The target is the RteC protein from Prevotella.

Target sequence: MDKKVNIVIKAAQFWTQEEEDRLIKRIVDNFYDLINRSEEEGLYWTGLKCDLIDLAHMVWESGALRDRCGRPMDFQTIVRHICRVLHVREPCNPSSVISSVRARKNVRVGPLRERYLQLISKANIQDPMRLEIRRGWK

Starting minibinder sequence: SREELIERLIALLYENAGDDPELNEEIEAVRERLKGVSPEQLMFFIELARDSSSAERMLQVIRESLEQQ

Co-folded model of the target and the binder:
């Protein structure tokens, strides 16, 4: 029985660079709001761990998250904080997870970035991360 | 037509839900709300439902989309 299946979205989609930048910014803004929440809010990630790490990597590349000194927050710190908020066991080497995700070639499910862009643009879902987050541990 | 797209989507949801009575109730609950959904969006949902084996996940997507309407 296939109980832990991602929403399947075909990867072939074309956006102008302008459209894509706006959609990515929405994802980054949603992630920013989420990472600043307390772990005591009881939010749990129900999706694939590798998808969460891949999402954090995209946010890190954007440079939107800054420390108290105004410097871009490093990738491992972003991963630690989002994993804490969402009750995910932090991977020892997040960069290794990214390498594994990027090396896959025969996957039925498209890259997370493409899946989220389509959910925002075609289904009018403002925050696709909500589909993988459950309040309370049951 | 929109009505045909709605019935096609509903049929796919029932096919994937099988005999699950809770899912069947949820499918009927969204039927009326789908009347306000554009044909383009309905075609996207049909595409997702055809490619996905989980009616529960599809209903989650549809419900989240409808909350933004």
């Amino acid at each position: 029985m296939d109980k832990k299946v991602n929403i399947v979205i075909k990867a072939a989609q074309f956006w102008t660079q302008e459209e894509e930048d706006r959609l990515i910014k929405r994802i980054v803004d949603n992630f920013y709001d989420l990472i600043n929440r307390s772990e005591e809010e009881g939010l749990y990630w129900t999706g694939l761990k590798c998808d969460l790490i891949d999402l954090a990597h995209m946010v890190w590349e954007s440079g939107a998250l800054r420390d108290r000194c105004g410097r871009p927050m490093d990738f491992q710190t972003i991963v630690r904080h989002i994993c804490r908020v969402l009750h995910v066991r932090e991977p020892c080497n997040p960069s290794s997870v990214i390498s594994s995700v990027r090396a896959r070639k025969n996957v039925r499910v498209g890259p997370l970035r493409e899946r989220y862009l389509q959910l925002i643009s075609k289904a009018n879902i403002q925050d696709p991360m909500r589909l993988e987050i459950r309040r309370g541990w049951k | 037509s929109r009505e045909e797209l709605i019935e096609r989507l509903i049929a796919l949801l029932y096919e994937n839900a099988g005999d699950d009575p809770e899912l069947n109730e949820e499918i009927e609950a969204v039927r009326e709300r789908l009347k306000g959904v554009s044909p383009e969006q309905l075609m996207f949902f049909i595409e997702l439902a055809r490619d996905s084996s989980s009616a529960e996940r599809m209903l989650q997507v549809i419900r989240e989309s409808l909350e933004q309407q």

All structures and outcomes here are computational predictions, judged at the binding interface, and none is measured.

Round 1 puts Q41->L + F44->W + V61->Y + Q68->R into the binder, and the way I see it, that is a large loss for predicted binding. In the starting design, Q41 and F44 meet the target around A123, V61 rests on target I7 and L131, and Q68 lies against target N124 and Q126. The variant cannot be placed reliably, and I cannot single out one mutation.

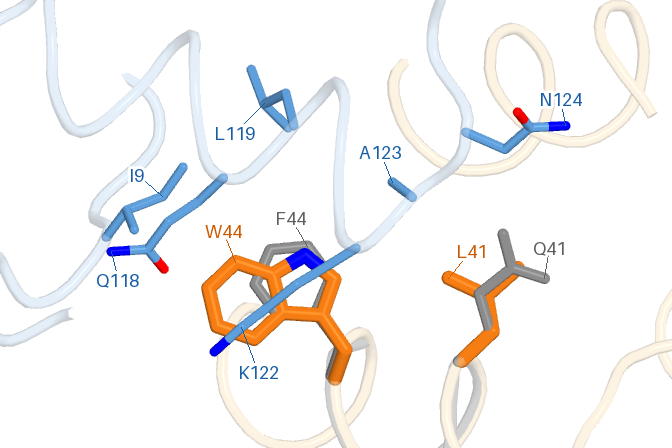
Binder F44->W + Q41->L laid onto the starting pose near target Q118, K122 and A123, with old side chains gray, new ones orange and target residues blue. Throughout, dashed lines are the polar contacts of just the one model drawn; some don't hold up in repeat predictions, and the text doesn't count them.

In round 2, introducing E64->A into the binder keeps its predicted affinity about the same. Alanine still touches target I125 but gives up the salt bridge to R130, and binder positions 60 and 64 both let go of target L131. The contacts don't explain why this costs so little. The starting design remains the parent sequence.

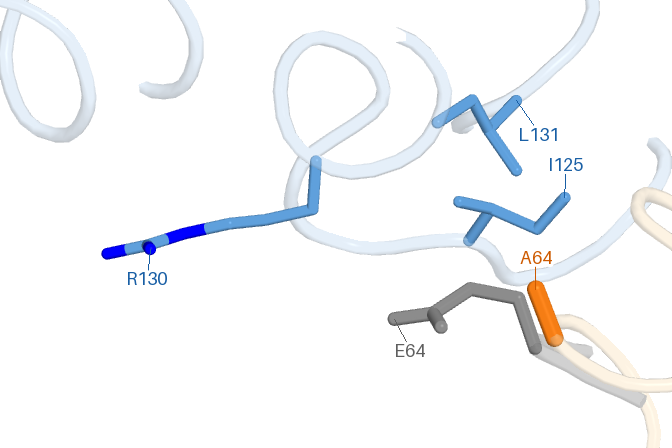
Binder E64->A beside target I125, R130 and L131.

Checked in silico, round 3's D51->Y looks like a severe downgrade. The aspartate sits against target V8 and K10, whereas the tyrosine variant has no dependable pose. A bulky neutral ring may be a poor substitute for a small acid beside that lysine.

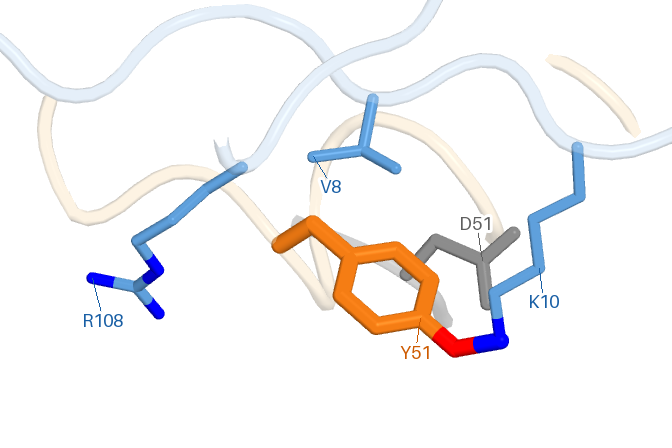
Binder D51->Y with target V8, K10 and R108.

In round 4, F44->Y + D51->E + V61->A + S65->D appears highly detrimental to modelled binding, with no convincing complex. Shrinking V61 could remove hydrophobic contact with target I7 and L131, and D65 would bring charge up against target A123 and I125, but neither effect is isolated.

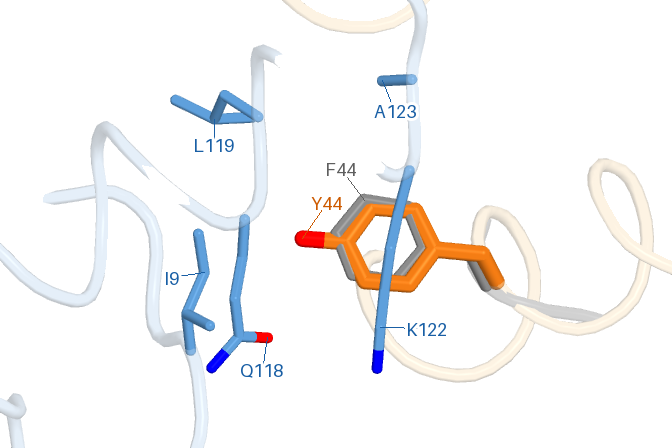
Binder F44->Y overlaid on the parent pose, near target Q118, K122 and A123.

Round 5's Q41->E makes predicted binding much weaker. The glutamine hydrogen-bonds to the backbone of target A123, and with glutamate the binder's placement becomes uncertain. The two are nearly the same shape, so I suspect the missing amide donor or the added charge.

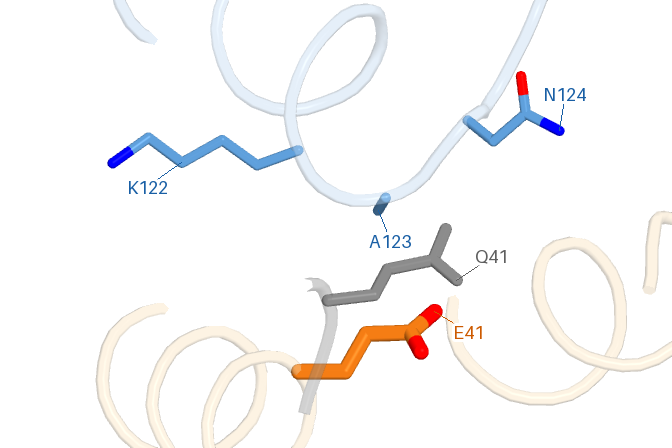
Binder Q41->E beside target K122, A123 and N124.

When S65->A is applied in round 6, binding is expected to strengthen. The serine hydrogen-bonds to the backbone of target A123 and touches A123 and I125; alanine keeps only I125, and binder Q68 leaves target N124. A methyl may suit the isoleucine in this pose, though the contacts alone don't account for the gain. This variant becomes the parent sequence.

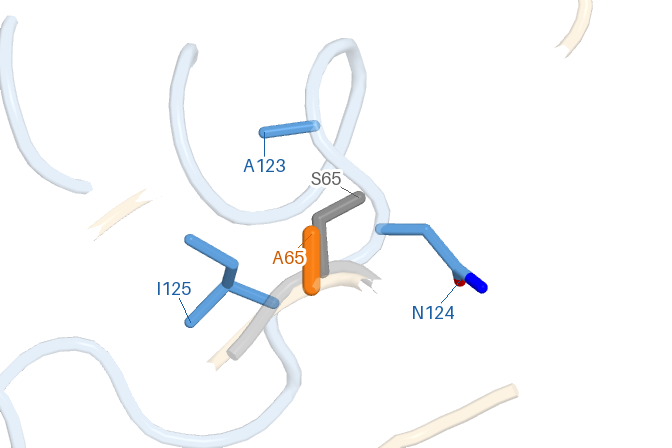
Binder S65->A with target A123, N124 and I125.

As I read round 7, L48->M is a loss for predicted binding. The side chain trades target I9 for L119, and binder S52 loses its hydrogen bond to the backbone of target V8. Leucine's shape may help hold this stretch of helix 3 against the target's N-terminal segment.

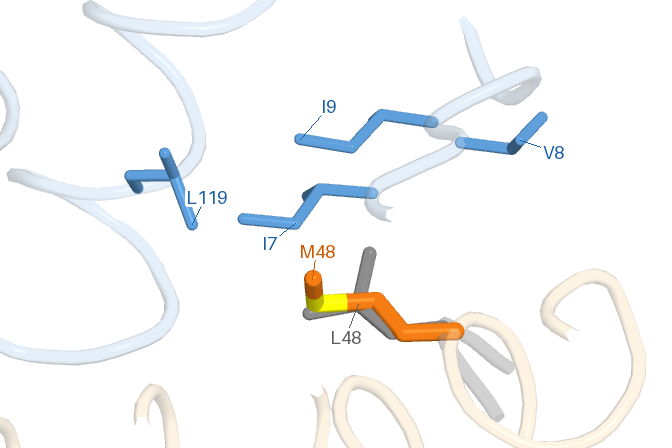
Binder L48->M among target I7, V8, I9 and L119.

Introducing F45->W + L48->I + V61->G + E64->Q in round 8 sharply lowers predicted affinity, leaving no trustworthy pose. The set alters both L48's contact with target I9 and E64's salt bridge to target R130, and glycine may also loosen helix 4.

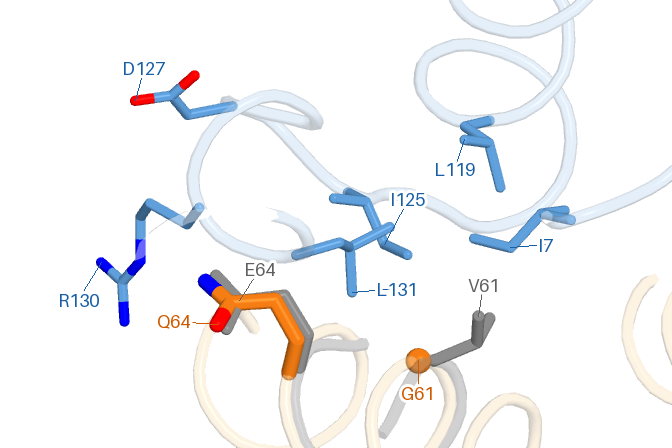
Binder E64->Q + V61->G overlaid on the parent pose, near target I125, R130 and L131.

Round 9 tests Q60->R in silico, and it looks like a major downgrade. Glutamine only grazes target L131 and R134, while arginine lies on L131 and hydrogen-bonds to the backbones of R130 and L131. However, its charge sits near target R134, and the binder shifts, pulling L48 and D51 off target V8, I9 and K10. Those costs seem to outweigh the new bonds in this background.

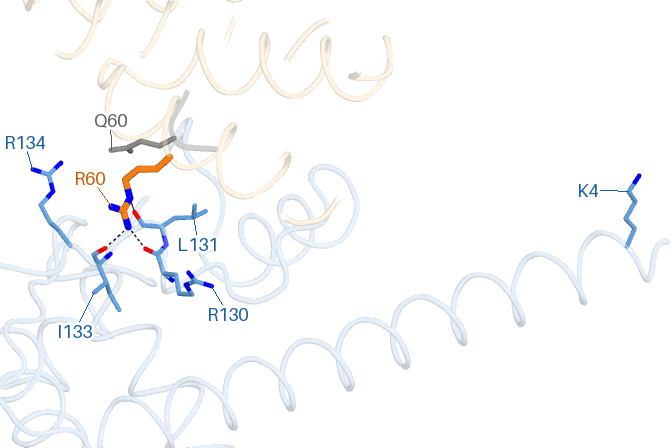
Binder Q60->R beside target R130, L131 and R134.

In round 10, L48->T appears detrimental to computed binding. Threonine gives up target I9 and merely brushes I7 and V8, and binder R57 loses its hydrogen bond to the backbone of target V5. Binder F44 picks up I9 and D51 forms a salt bridge with target K10, apparently too little to replace leucine's hydrophobic reach.

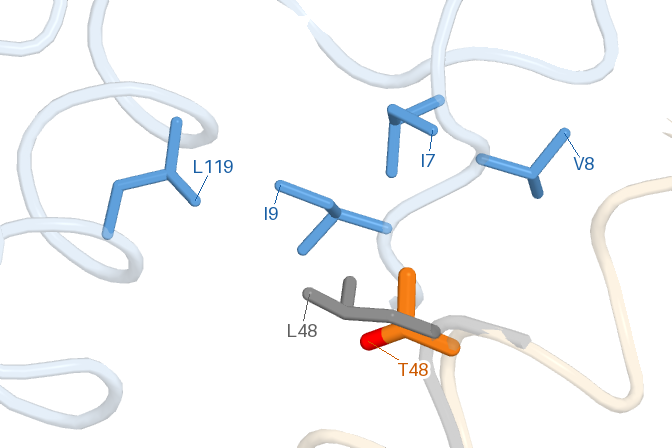
Binder L48->T with target I7, V8 and I9.

Round 11's F44->A + L48->I + E56->Q + Q69->F makes predicted binding far weaker, and no clear binding mode emerges. E56 and Q69 have little contact to lose, whereas F44 spreads across target Q118, L119, K122 and A123. Removing that ring is a plausible cause, but so is reshaping L48.

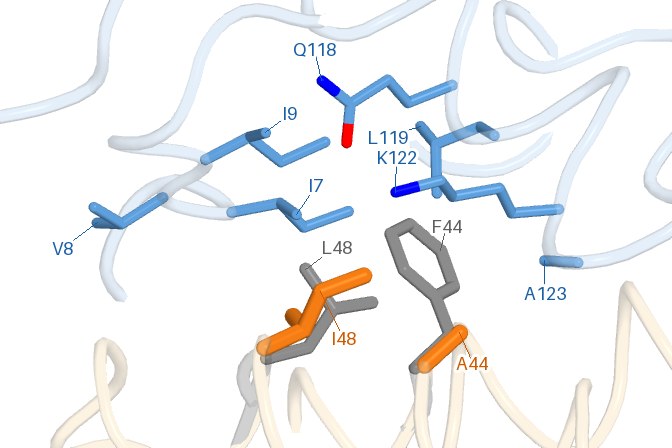
Binder F44->A + L48->I overlaid on the parent pose, near target I9, L119 and K122.

With R57->L applied in round 12, binding is expected to weaken greatly. Arginine runs along target K4, V5 and I7, hydrogen-bonds to the backbones of V5 and L131, and pairs with E132. Leucine touches only V5, N6 and I7. Other contacts come and go, but the likely cost is losing a polar link to the target's L131 and E132.

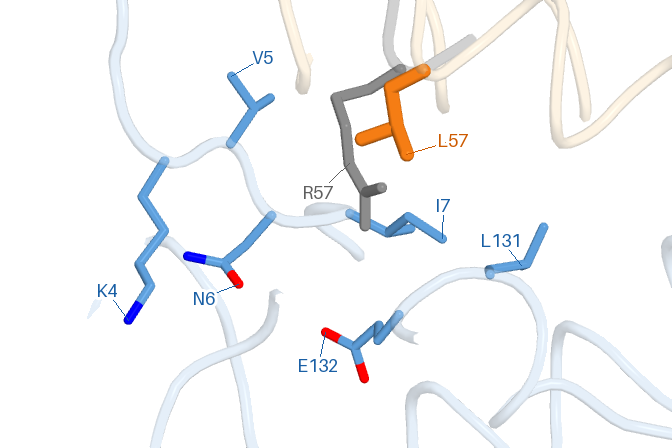
Binder R57->L among target V5, I7, L131 and E132.

Checked computationally in round 13, L48->G + E56->A + R57->Y + E64->G looks like a steep downgrade. The model cannot settle on a pose, so I cannot tell what replaces R57's network. Two helical glycines, which strip the side chains facing target I9 and R130, could be damaging by themselves.

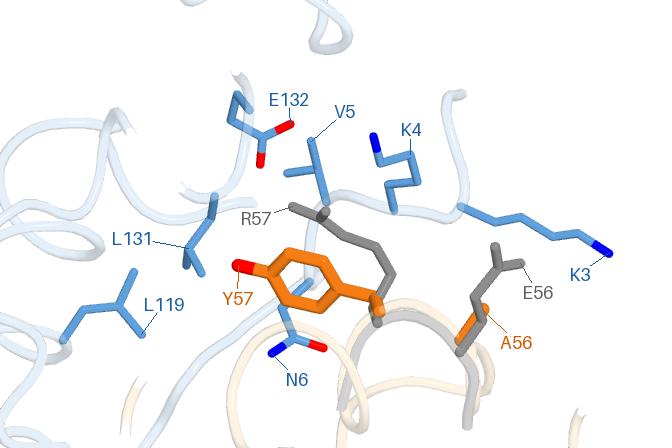
Binder R57->Y + E56->A with target K4, V5, L131 and E132.

In round 14, S52->T + R57->K + A65->Y + Q68->N appears very harmful to predicted binding, and the docking is unreliable. Lysine may not reproduce arginine's several hydrogen bonds, and tyrosine may crowd target I125 where alanine fits.

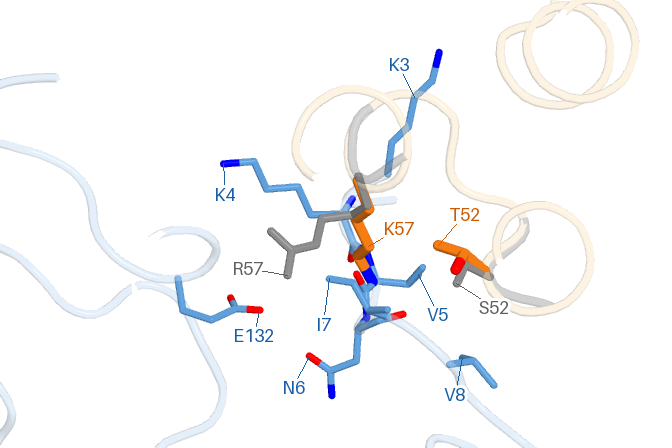
Binder R57->K + S52->T overlaid on the parent pose, near target V5, V8 and E132.

Round 15's F44->M + D51->N + Q60->N + E64->R makes modelled binding much weaker, with no credible arrangement of the two chains. Among the possible reasons, R64 would face target R130 with a like charge where there was a salt bridge.

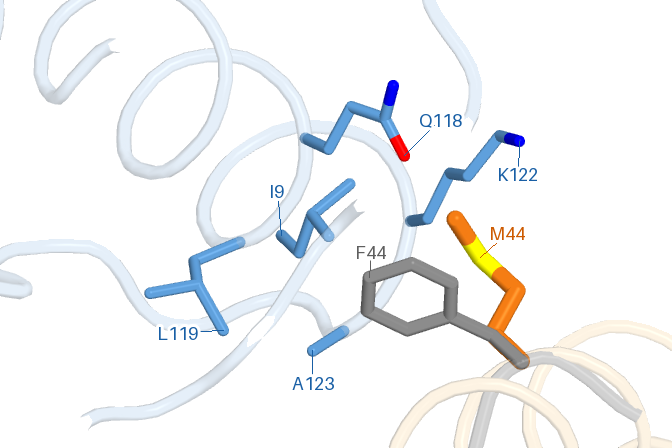
Binder F44->M overlaid on the parent pose, near target Q118, L119, K122 and A123.

When round 16 applies F44->D + R57->I + E64->R + Q68->W, predicted binding falls steeply. There is no firm pose to inspect, but the set removes the ring against target L119 and both partners of target E132 and R130 at once.

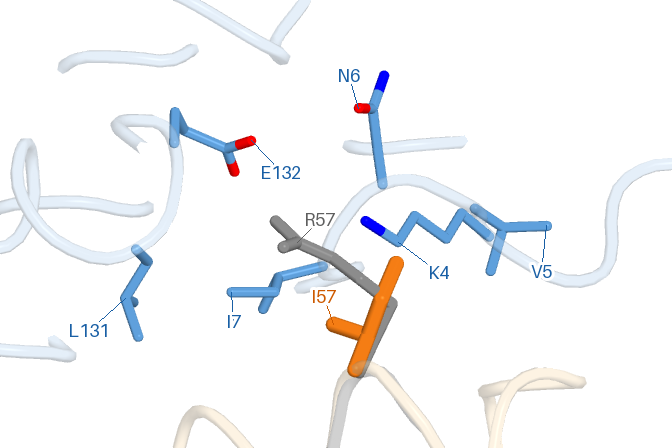
Binder R57->I overlaid on the parent pose, near target V5, I7 and E132.

Round 17 brings S52->M + R57->Y + Q60->R + A65->S, which to my eye is a gain for predicted binding. The binder shifts, with L48 and D51 leaving target V8, I9 and K10. Position 52 gives up its hydrogen bond to target V8 and joins L48 against target R115. Y57 drops arginine's N-terminal contacts, hydrogen-bonds to target R115 and E132, and rests on L131 and E132. R60 reaches the backbones of target R130 and L131, the restored S65 regains that of A123, and binder Q41 bonds to that of K122.

Q60->R alone does badly with the same local contacts, so I infer that a shifted pose pays off once other residues engage target R115. No single mutation can take the credit, and all four pass into the parent sequence.

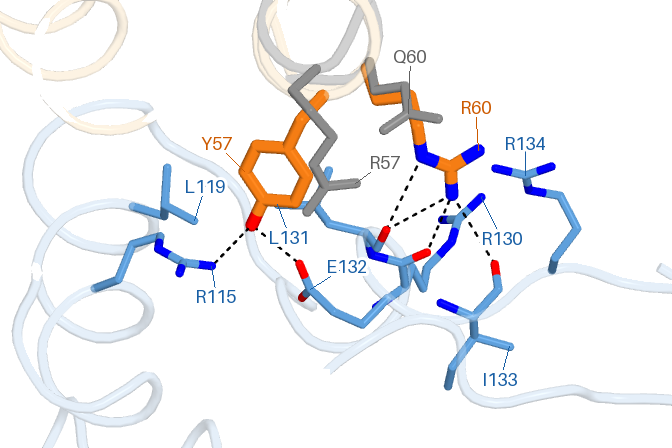
Binder R57->Y + Q60->R with target R115, R130, L131, E132 and R134.

Introducing Q68->N in round 18 leaves predicted affinity essentially unchanged. Asparagine stays against target N124 and adds hydrogen bonds to it, while binder Q41 loses its packing with target A123. The effects may cancel, and the parent sequence keeps Q68.

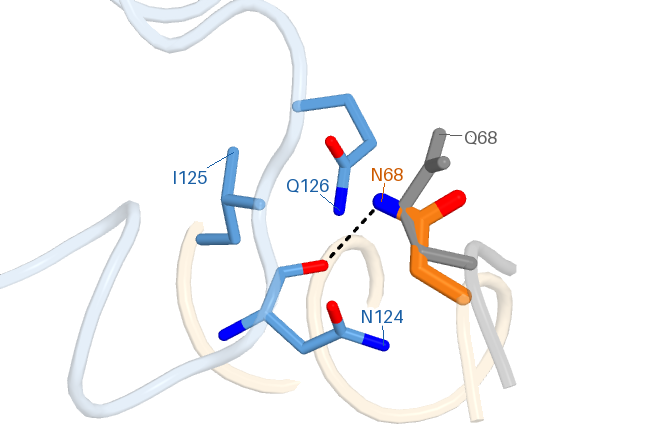
Binder Q68->N beside target N124, I125 and Q126.

Checked in silico, round 19's F44->L + R50->G + M52->N + V61->I looks like a downgrade. L44 keeps target Q118 and K122 but loses L119 and A123, and N52 no longer holds target R115. I61 adds target L119 to L131, while position 50 has no lasting contact either way. Reduced packing along helix 3, or a glycine within it, could be responsible.

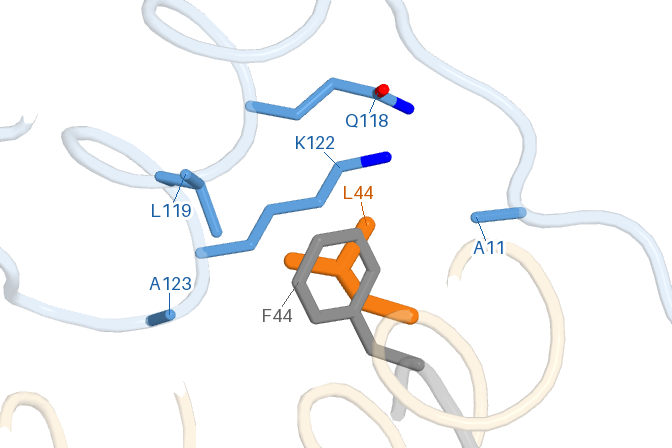
Binder F44->L with target Q118, L119, K122 and A123.

The best design overall comes from round 17 and differs from the start by S52->M + R57->Y + Q60->R. Its interface is modelled with confidence, and it is predicted to bind far better than the starting design.

Final sequence: SREELIERLIALLYENAGDDPELNEEIEAVRERLKGVSPEQLMFFIELARDMSSAEYMLRVIRESLEQQ

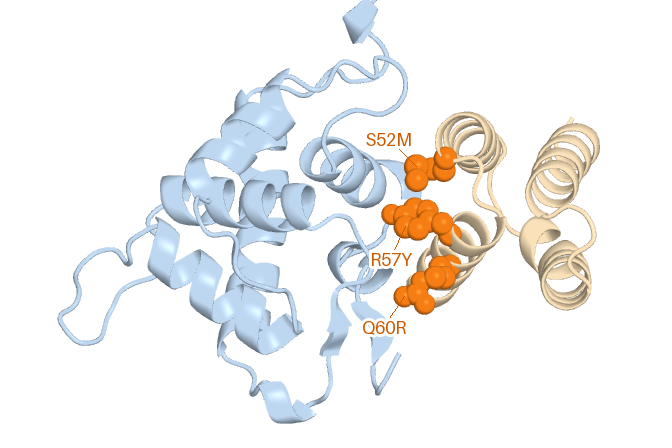
The final complex, with the target pale blue, the binder pale orange and the side chains that differ from the start as orange spheres.

The predictions favor a binder whose helices 3 and 4 cover the target from R115 to R134. On helix 3, that means a neutral amide at 41 for the target backbone around K122 and A123, phenylalanine at 44 across Q118 to A123, and hydrophobic L48 and M52 against R115. Binder F45 adds contact with target A123, and D51 pairs with target R108.

On helix 4, they favor Y57 for target R115, L131 and E132, and R60 for the backbone of R130 and L131, as a package with M52. Binder V61 covers target L131, a small serine or alanine at 65 fits against target I125, and E56 and E64 pair with target R134 and R130. Alanine at 64 and asparagine at 68 are tolerated in the backgrounds tested.

They disfavor glutamate at 41, tyrosine at 51, methionine or threonine at 48, leucine at 57 and R60 on its own, all tested before the pose changes in round 17. Helical glycines, replacements for F44 and a positive charge at 64 also look risky, though that evidence comes only from combined mutations.